Biochemist: A lone tryptophan sits in the mostly helical site on our target, the NIF system FeS cluster assembly NifU C-terminal domain-containing protein from Chloroflexota.

The target sequence is: MKGLIEGLNSYITTYHGGAVDFVSFDGKVVKVKLGGACLGCPLSPVTLKGWVEGTIRQFFPEIEKVEAVN

The starting antibody Fv is: VH: EVQLVQSGAEVKKPGESLKISCKGSGYKFEFYHTGWVRQMPGKGLEWMGDIFPYFDDITYSEKFKVQVTISADKSISTAYLQWSSLKASDTAMYYCARLTFDFFTAGGGGYHYWGQGTLVTVSS VL: DIVMTQTPLSLSVTPGQPASISCRSSQSVVDRDGNTVLHWYLQKPGQSPQLLIYKVSNRASGVPDRFSGSGSGTDFTLKISRVEAEDVGVYYCSQDLLFRATFGQGTKVEIK

The predicted pose of the binder on its target:
């Protein structure tokens, strides 16, 4: 889980200038911190969270949800 | 099973428009780059551009950026390559391919899955 | 765009003998995390391209161990330790730094 989120962070930072930081995982809920600004595009927290969750579910289909925290 | 299935061969005249398709299945289409590659008869591979459908991020090769339009429809897991006005020099085989996402890199892991190709013939 | 230059452009090999193909990039193909995003593809006659080697030296699934990749900086090499009849086709090096790919000119490998 943590390694996957580090890869997502590397991708979004490089391609869009955003950020995704791992906070916690209790086996059902993944908590992340979203940040950064997309260079030259509007990157909303909802859009970024949807991407993070959709990608995580491809490798961890059993999770219940991904939550963005401050 | 990951598959990319392209639309059928096309025979067109110069000046006509064309939109060819690439349907991805067996994976979450919108979360992967889909690239387009041209191969002129007897020639090598030329990368034309790609799209990341989730963000609608489109990147073009400098050579092709004013010649074609790349798009996608996430609801049907399909990428498109489109010409507004075909030229005889557009006669080629066109491949779509899915980039393998490497979670620990800011670059690609190469194109692991390829479509069967769409032959486009433009002649008067 | 990053230009990929292959040598030779054509190679005729006696079956069972080794073959070597060189690829040079016009600039670094190392990403910000230190990964070298240099790949090799084979296009067999009448087929779509297939990935052989990704990130310099990793064999794709199902690729025989007679294929190996090496290199650093801007200079890379694909080696076939013993060429077989099924290895004929055109070999391409490619990079996809920042998901912006380019291909070399291709090297046609034939059996003589």
């Amino acid at each position: 889980m943590k390694g996957l989120i580090e890869g997502l962070n590397s991708y979004i930072t490089t391609y869009h200038g955003g950020a995704v930081d791992f906070v916690s995982f209790d086996g059902k809920v993944v908590k992340v911190k979203l940040g950064g600004a997309c260079l030259g595009c509007p990157l909303s927290p909802v859009t970024l969270k949807g991407w993070v969750e959709g990608t995580i579910r491809q490798f961890f289909p059993e999770i219940e949800k991904v939550e963005a925290v401050n | 099973e990951v598959q990319l299935v392209q639309s059928g061969a096309e025979v067109k005249k110069p000046g006509e428009s064309l939109k060819i398709s690439c349907k991805g299945s067996g994976y979450k289409f919108e979360f992967y780059h889909t690239g387009w590659v041209r191969q002129m008869p007897g020639k090598g591979l030329e990368w034309m551009g790609d799209i990341f459908p989730y963000f609608d991020d489109i990147t073009y090769s400098e050579k092709f950026k004013v010649q074609v339009t790349i798009s996608a429809d996430k609801s049907i897991s399909t990428a498109y390559l489109q010409w507004s006005s075909l030229k005889a020099s557009d006669t080629a085989m066109y491949y779509c391919a899915r980039l393998t996402f490497d979670f620990f890199t800011a670059g690609g892991g190469g194109y692991h899955y390829w479509g069967q190709g769409t032959l486009v013939t433009v002649s008067s | 765009d990053i230009v990929m230059t292959q040598t030779p452009l054509s190679l005729s090999v006696t079956p069972g003998q080794p073959a070597s193909i060189s690829c040079r990039s016009s600039q670094s193909v190392v990403d910000r995390d230190g990964n070298t995003v240099l790949h090799w593809y084979l296009q067999k006659p009448g087929q779509s391209p297939q990935l052989l080697i990704y990130k310099v030296s990793n064999r794709a699934s199902g690729v025989p161990d007679r294929f190996s990749g090496s290199g650093s900086g801007t200079d890379f090499t694909l080696k076939i330790s013993r060429v077989e009849a099924e290895d004929v086709g055109v070999y391409y090096c490619s990079q996809d730094l920042l998901f912006r790919a380019t291909f070399g000119q291709g090297t046609k490998v034939e059996i003589k």

Structural biologist: All structures here, and all verdicts on whether binding rises, falls or holds, are computed rather than measured. Numbering runs sequentially along each chain. Binder residues are marked heavy-chain or light-chain; the rest are the target's.

Biochemist: Heavy-chain Phe31 rests on Trp51, Gly54 and Gln58, while heavy-chain Phe103 meets Leu4 and Phe59 and shares a backbone hydrogen bond with Gly7. Would F31W with F103S be preferred over the start?

Structural biologist: No, the start is predicted to bind far better. The variant has no reliable pose. Serine may give up needed hydrophobic contact, or tryptophan may crowd the helix.

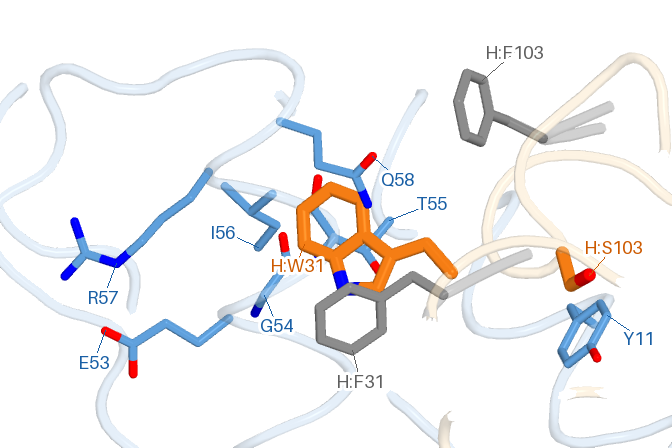
Heavy-chain F103S and F31W overlaid on the earlier pose, with old side chains gray, new ones orange and target residues, including Tyr11, Gly54 and Gln58, blue. Dashes in these pictures mark polar contacts in a single prediction; the text goes by what most predictions agree on, which may be fewer bonds.

Biochemist: Heavy-chain Lys28 touches Gln58, and heavy-chain Phe104 touches Gly3. What is the impact of K28H with F104K?

Structural biologist: Predicted binding strength is about the same, so neither is kept. Histidine still meets Gln58, the new lysine finds no steady partner, and heavy-chain Phe101 leaves Leu8. The Gly3 contact seems dispensable here.

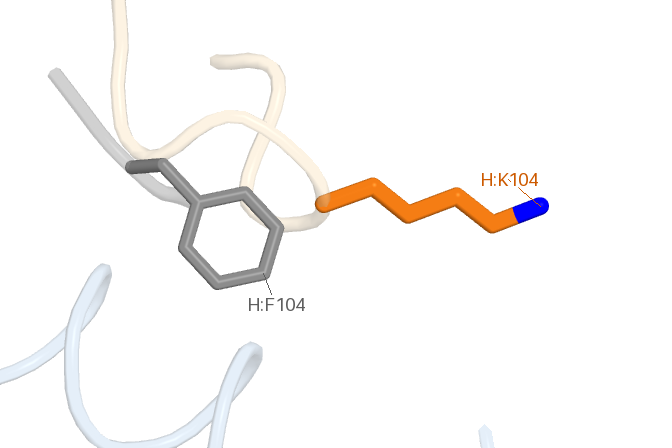
Heavy-chain F104K, with the old binder overlaid on the new pose.

Biochemist: Heavy-chain Tyr54 lies against Thr47, Gly50 and Trp51, hydrogen-bonding to the backbone of Thr47 and Trp51. Does Y54F, with heavy-chain K28S beside Gln58, improve recognition?

Structural biologist: No, modelled recognition is essentially unaffected, and the start stays. Phenylalanine keeps the packing without the bonds, and serine only grazes Gln58. Heavy-chain His33 gains Tyr11, and light-chain Arg32 gains Thr13. The ring may matter more than its hydroxyl.

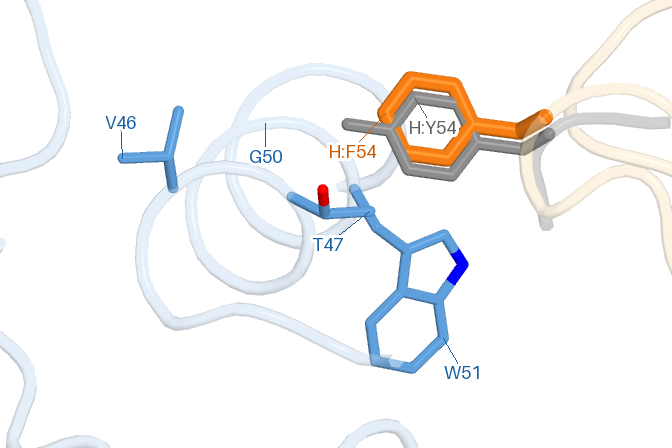
Heavy-chain Y54F beside target Thr47, Gly50 and Trp51.

Biochemist: Heavy-chain Asp57 hydrogen-bonds to His16. How does D57M rank when paired with heavy-chain K28Q at the Gln58 contact?

Structural biologist: Far below the running best in predicted binding, with no dependable placement. Other swaps at heavy-chain 28 are tolerated, so I suspect the loss of His16's polar partner.

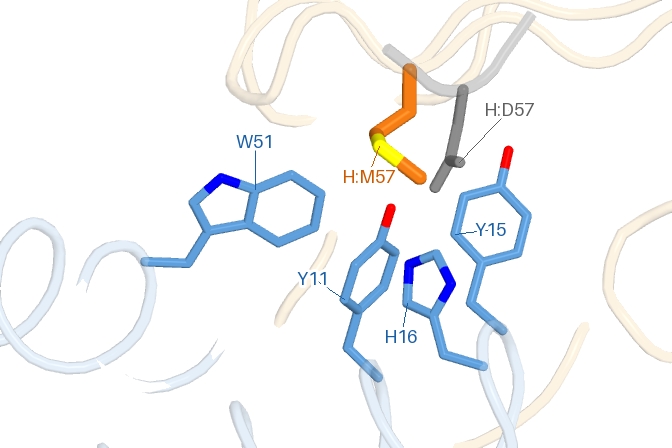
Heavy-chain D57M near target Tyr15 and His16.

Biochemist: Light-chain Arg32 brushes Thr13 and Thr14. Is binding lost with R32S plus heavy-chain F103Y, at the ring touching Leu4 and Phe59?

Structural biologist: Yes, predicted binding declines sharply. Without a trustworthy pose, contacts can't tell us which swap is responsible.

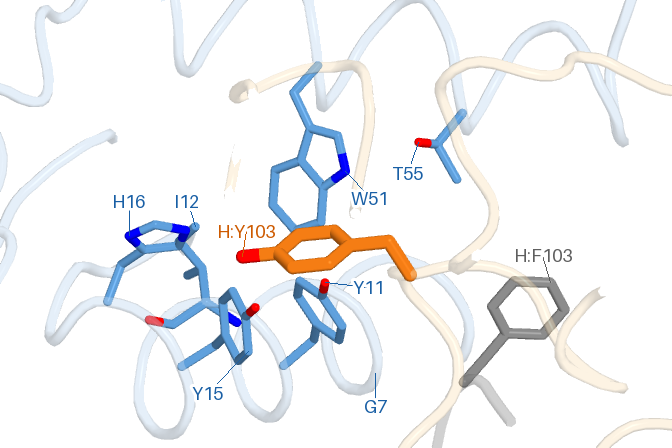
Heavy-chain F103Y overlaid on the earlier pose near target Gly7, Tyr11 and Trp51.

Biochemist: Heavy-chain Phe55 nestles among Ile12, His16, Leu43 and Trp51, and heavy-chain Phe101 meets Leu8. Would F55V with F101L be preferred?

Structural biologist: No, the running best is expected to bind far better. The variant's placement is uncertain, but replacing both rings with smaller side chains plausibly leaves hydrophobic surface uncovered.

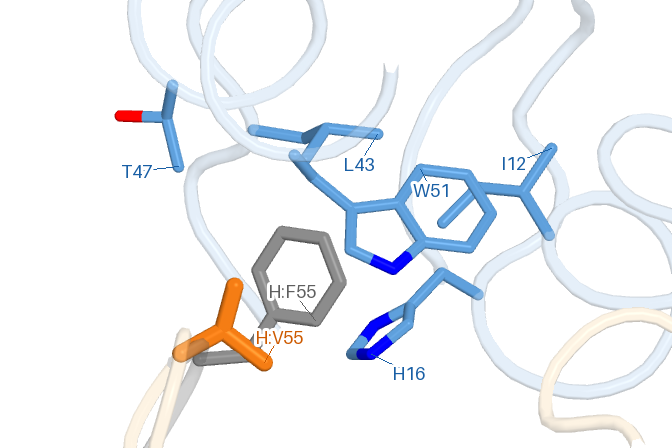
Heavy-chain F55V overlaid on the earlier pose among target Ile12, His16, Leu43 and Trp51.

Biochemist: Heavy-chain Gly108 has no steady contact. What does G108F do alongside heavy-chain F103Y, again at the Leu4 and Phe59 contact?

Structural biologist: Predicted binding strength increases, making this the running best. The new phenylalanine reaches Tyr15. The tyrosine lacks the backbone bond but fits against Leu4, Gly7, Leu8, Trp51, Thr55 and Phe59. Heavy-chain Phe101 releases Leu8, and heavy-chain Phe104 releases Gly3. Broader aromatic coverage probably helps. The earlier setback with F103Y may therefore reflect light-chain R32S, or the absence of this added ring.

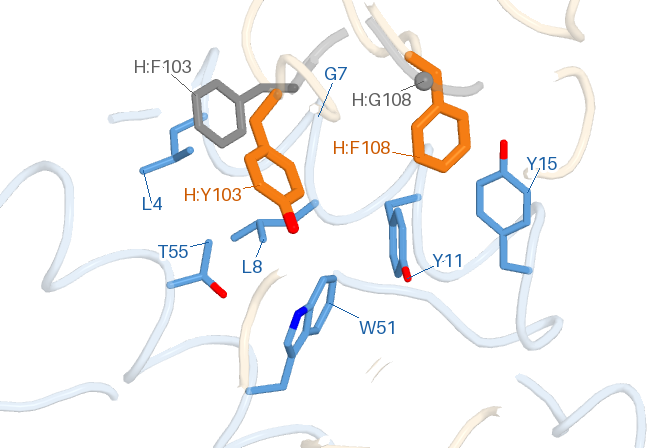
Heavy-chain F103Y and G108F with target Leu4, Leu8, Tyr15 and Trp51.

Biochemist: Heavy-chain Gly109 lacks a steady partner, while light-chain Asp33 hydrogen-bonds to Ser10. Do G109T and D33N improve recognition?

Structural biologist: Yes, computed recognition improves, and both carry forward. Asparagine keeps the Ser10 bond, threonine makes no lasting contact, and heavy-chain Phe104 regains Gly3. The contacts explain little; a stiffer loop or the removed charge might contribute.

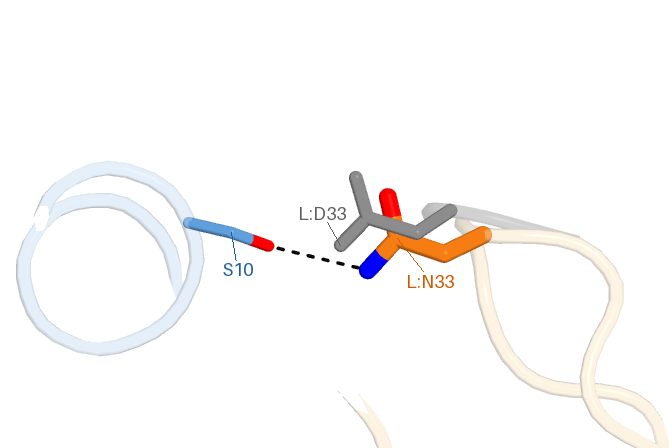
Light-chain D33N beside target Ser10.

Biochemist: Heavy-chain Phe101 now leans on Tyr11, and heavy-chain Phe108 on Tyr15. Where does F101I with F108L rank?

Structural biologist: Far below the running best, by prediction. Isoleucine holds Tyr11, but leucine loses Tyr15. The Ser10 hydrogen bond goes and heavy-chain Phe104 leaves Phe59, although heavy-chain Ala106 gains Ser10 and light-chain Phe99 gains Tyr11. Flat rings may suit these tyrosines better than branched side chains do.

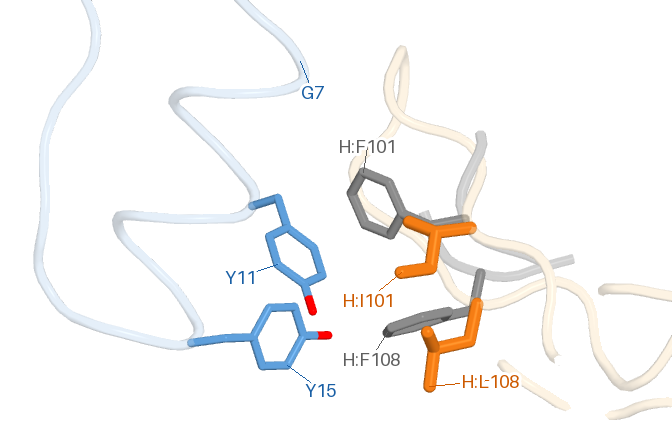
Heavy-chain F101I and F108L near target Tyr11 and Tyr15.

Biochemist: Heavy-chain Ala106 just grazes Ser10. Is binding lost with A106S plus heavy-chain F108W at the Tyr15 contact?

Structural biologist: Yes, modelled binding declines. Tryptophan spans Tyr11 and Tyr15, while serine skims Glu6, Gly7 and Ser10. Light-chain Phe99 gains Tyr11, and heavy-chain Phe104 loses Gly3. Either larger side chain could be shifting the loop.

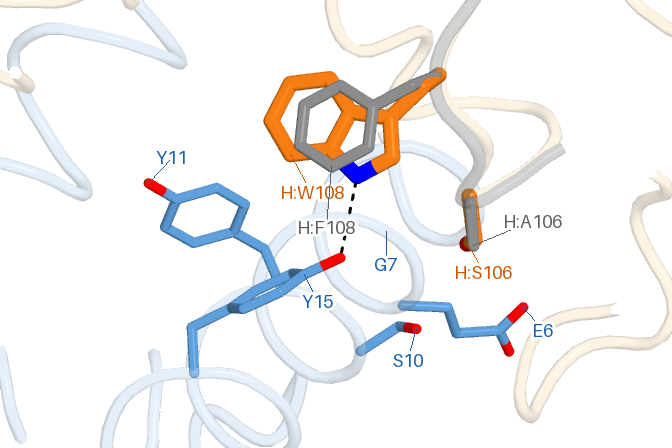
Heavy-chain F108W and A106S near target Ser10, Tyr11 and Tyr15.

Biochemist: Light-chain Phe99 touches Tyr15, and heavy-chain Lys28 still meets Gln58. Would F99L with K28H be preferred?

Structural biologist: Yes, it is predicted to bind better and becomes the running best. Both replacements keep those partners, while heavy-chain His33 and Phe52 settle against Tyr11. Leucine may let its neighbours approach more closely, but this step isolates neither swap.

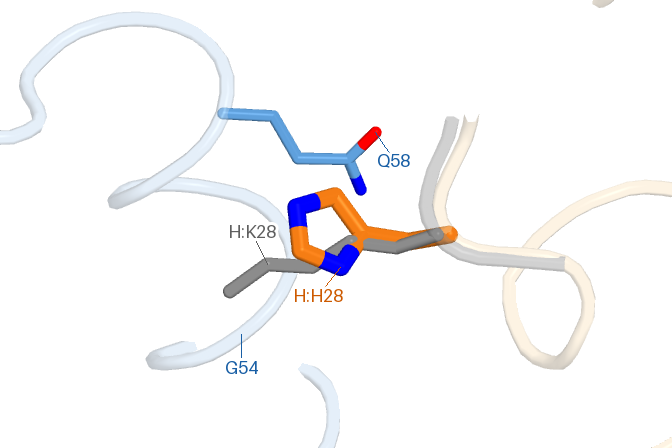
Heavy-chain K28H near target Gly54 and Gln58.

Biochemist: Heavy-chain Tyr32 lies against Gln58 and hydrogen-bonds to it; light-chain Asn33 bonds to Ser10. How do Y32H and N33S affect binding?

Structural biologist: Its predicted strength hardly moves, so the running best stands. Histidine retains the Gln58 bond without the packing, and serine only brushes Ser10. The Ser10 bond appears expendable.

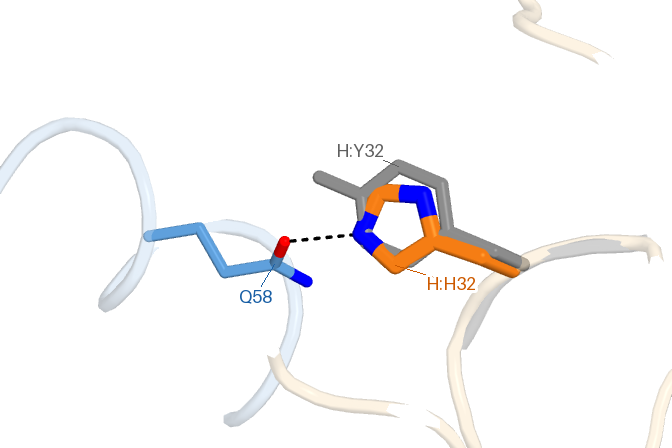
Heavy-chain Y32H beside target Gln58.

Biochemist: Heavy-chain Tyr103 is surrounded by Leu4, Gly7, Leu8, Tyr11, Trp51, Thr55 and Phe59, and light-chain Leu99 meets Tyr15. Do Y103R and L99W improve recognition?

Structural biologist: No, predicted recognition worsens greatly, and no convincing pose emerges. Burying a charge among those mostly nonpolar residues would be costly, and tryptophan may also be too bulky beside Tyr15.

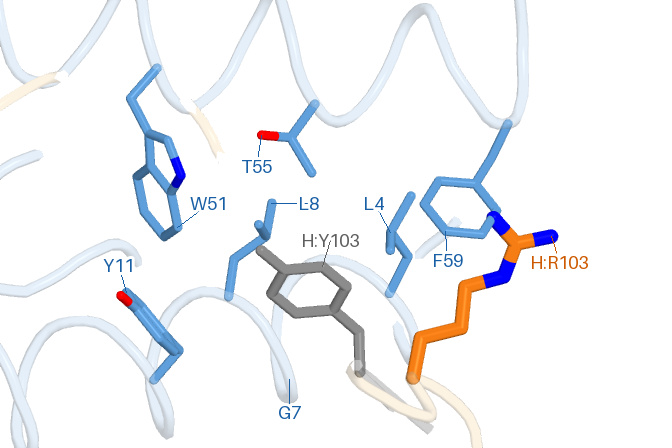
Heavy-chain Y103R overlaid on the earlier pose among target Leu4, Leu8, Trp51 and Phe59.

Biochemist: Heavy-chain Phe52 contacts Tyr11 and Trp51, while heavy-chain Ala106 skims Ser10. How should F52W with A106L be ranked?

Structural biologist: Far below the running best in computed binding. Tryptophan adds Ile12, Tyr15 and His16, leucine reaches Gly7, and heavy-chain Phe108 gains Tyr11, but light-chain Arg32 leaves Thr14. The extra bulk may distort the fit even as it adds contacts.

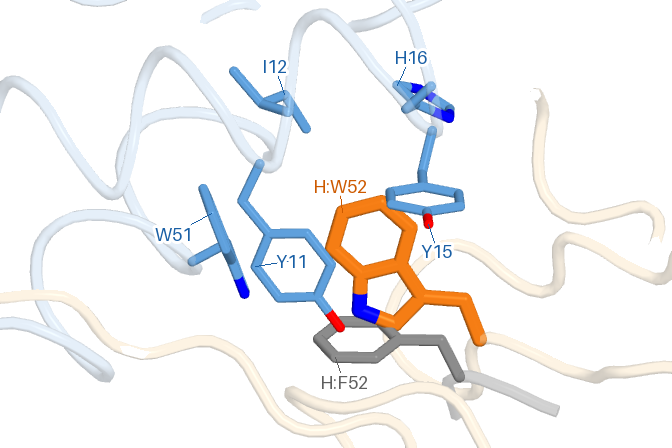
Heavy-chain F52W among target Tyr11, Ile12, Tyr15, His16 and Trp51.

Biochemist: Heavy-chain Tyr32 and His33 pack against and hydrogen-bond to Gln58 and Tyr11, respectively. Is binding lost with Y32R and H33F?

Structural biologist: Yes, expected binding falls steeply. Arginine keeps only the Gln58 bond, and phenylalanine only the Tyr11 packing. Heavy-chain Phe52 leaves Tyr11, and heavy-chain Asp57 loosens against His16. Since heavy-chain Y32H sheds the same Gln58 packing without evident cost, I suspect the missing Tyr11 bond, though arginine's charge could matter.

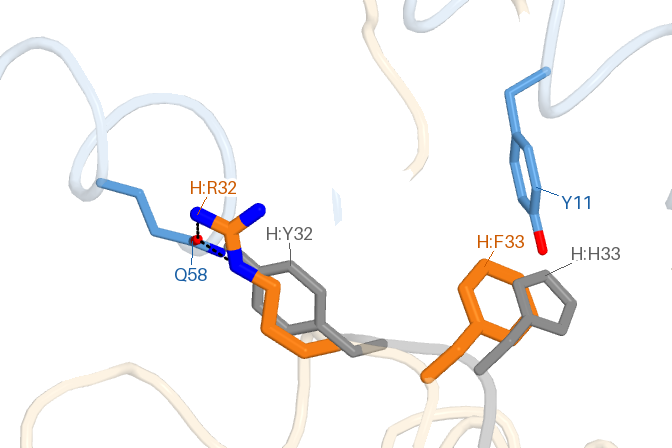
Heavy-chain Y32R and H33F with target Gln58 and Tyr11.

Biochemist: Heavy-chain His28 rests on Gln58, and light-chain Arg32 on Thr14. Would H28Y with R32K be preferred?

Structural biologist: No, neither design is predicted to bind better, so the running best stays. Both contacts persist, and lysine adds a hydrogen bond to Thr14. Competition with water may leave that bond worth little.

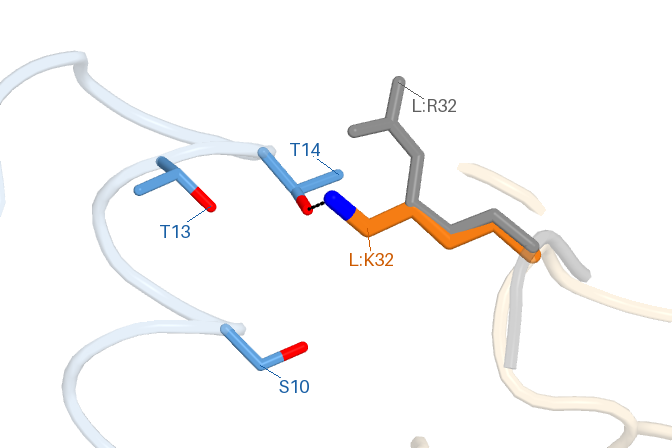
Light-chain R32K near target Ser10, Thr13 and Thr14.

Biochemist: Heavy-chain Phe101 touches Tyr11, and light-chain Asn33 bonds to Ser10. What is the impact of F101L with N33S?

Structural biologist: Predicted binding strength decreases greatly. Leucine still meets Tyr11, and serine scarcely reaches Ser10. Tyr11 loses heavy-chain Phe52 and Tyr103 while gaining heavy-chain Phe108. Light-chain N33S is tolerated in its other pairing, which points to the lost ring, perhaps as an organizer of the packing around Tyr11.

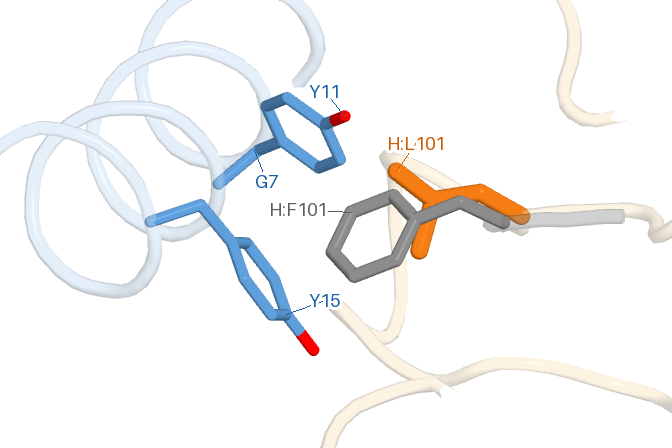
Heavy-chain F101L near target Gly7, Tyr11 and Tyr15.

Biochemist: Heavy-chain Asp57 touches and hydrogen-bonds to His16, while heavy-chain Phe108 covers Tyr15. Do D57N and F108V improve recognition?

Structural biologist: No, modelled recognition worsens. Asparagine keeps its hold on His16 and adds a bond to Tyr15's backbone, while heavy-chain Phe52 gains His16 and heavy-chain Phe101 gains Tyr15. Valine hardly reaches Tyr15, however, which may outweigh those additions.

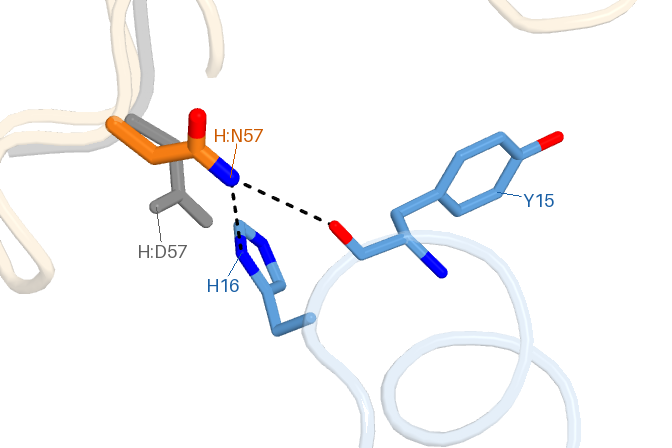
Heavy-chain D57N beside target Tyr15 and His16.

Biochemist: Which design comes out best overall?

Structural biologist: The one carrying heavy-chain K28H, F103Y, G108F and G109T with light-chain D33N and F99L. It is predicted to bind far better than the start, with moderate confidence in its modelled interface.

Its sequence is: VH: EVQLVQSGAEVKKPGESLKISCKGSGYHFEFYHTGWVRQMPGKGLEWMGDIFPYFDDITYSEKFKVQVTISADKSISTAYLQWSSLKASDTAMYYCARLTFDYFTAGFTGYHYWGQGTLVTVSS VL: DIVMTQTPLSLSVTPGQPASISCRSSQSVVDRNGNTVLHWYLQKPGQSPQLLIYKVSNRASGVPDRFSGSGSGTDFTLKISRVEAEDVGVYYCSQDLLLRATFGQGTKVEIK

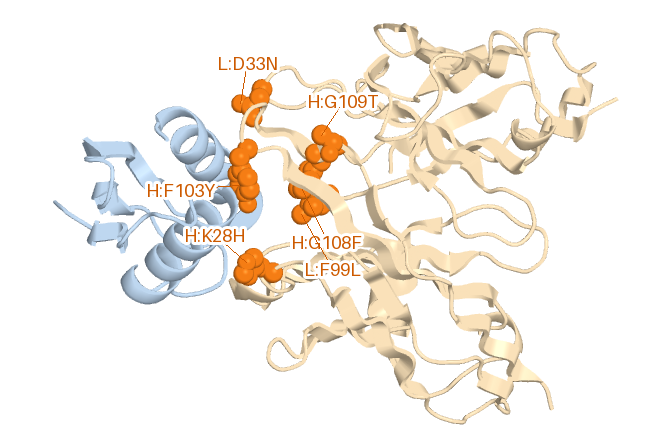
The whole final complex, with the target pale blue, the binder pale orange and side chains that differ from the start as orange spheres.

Biochemist: So what does this target want from a binder?

Structural biologist: The predictions favor aromatic coverage of its helices, though paired swaps make each assignment an inference. That means heavy-chain Tyr103 among Leu4, Leu8, Trp51 and Phe59, heavy-chain Phe101 on Tyr11, and heavy-chain Phe108 on Tyr15, where light-chain Leu99 also fits. Rings at heavy-chain 31, 52, 54 and 55 surround Trp51.

They also favor hydrogen-bonding side chains at heavy-chain 33 for Tyr11 and heavy-chain 57 for His16. Heavy-chain 28 tolerates variety, heavy-chain 54 can spare its hydroxyl, and light-chain 32 accepts arginine or lysine. They argue against serine or arginine at heavy-chain 103, aliphatic replacements at heavy-chain 55, 101 and 108, and tryptophan where a smaller side chain already fits.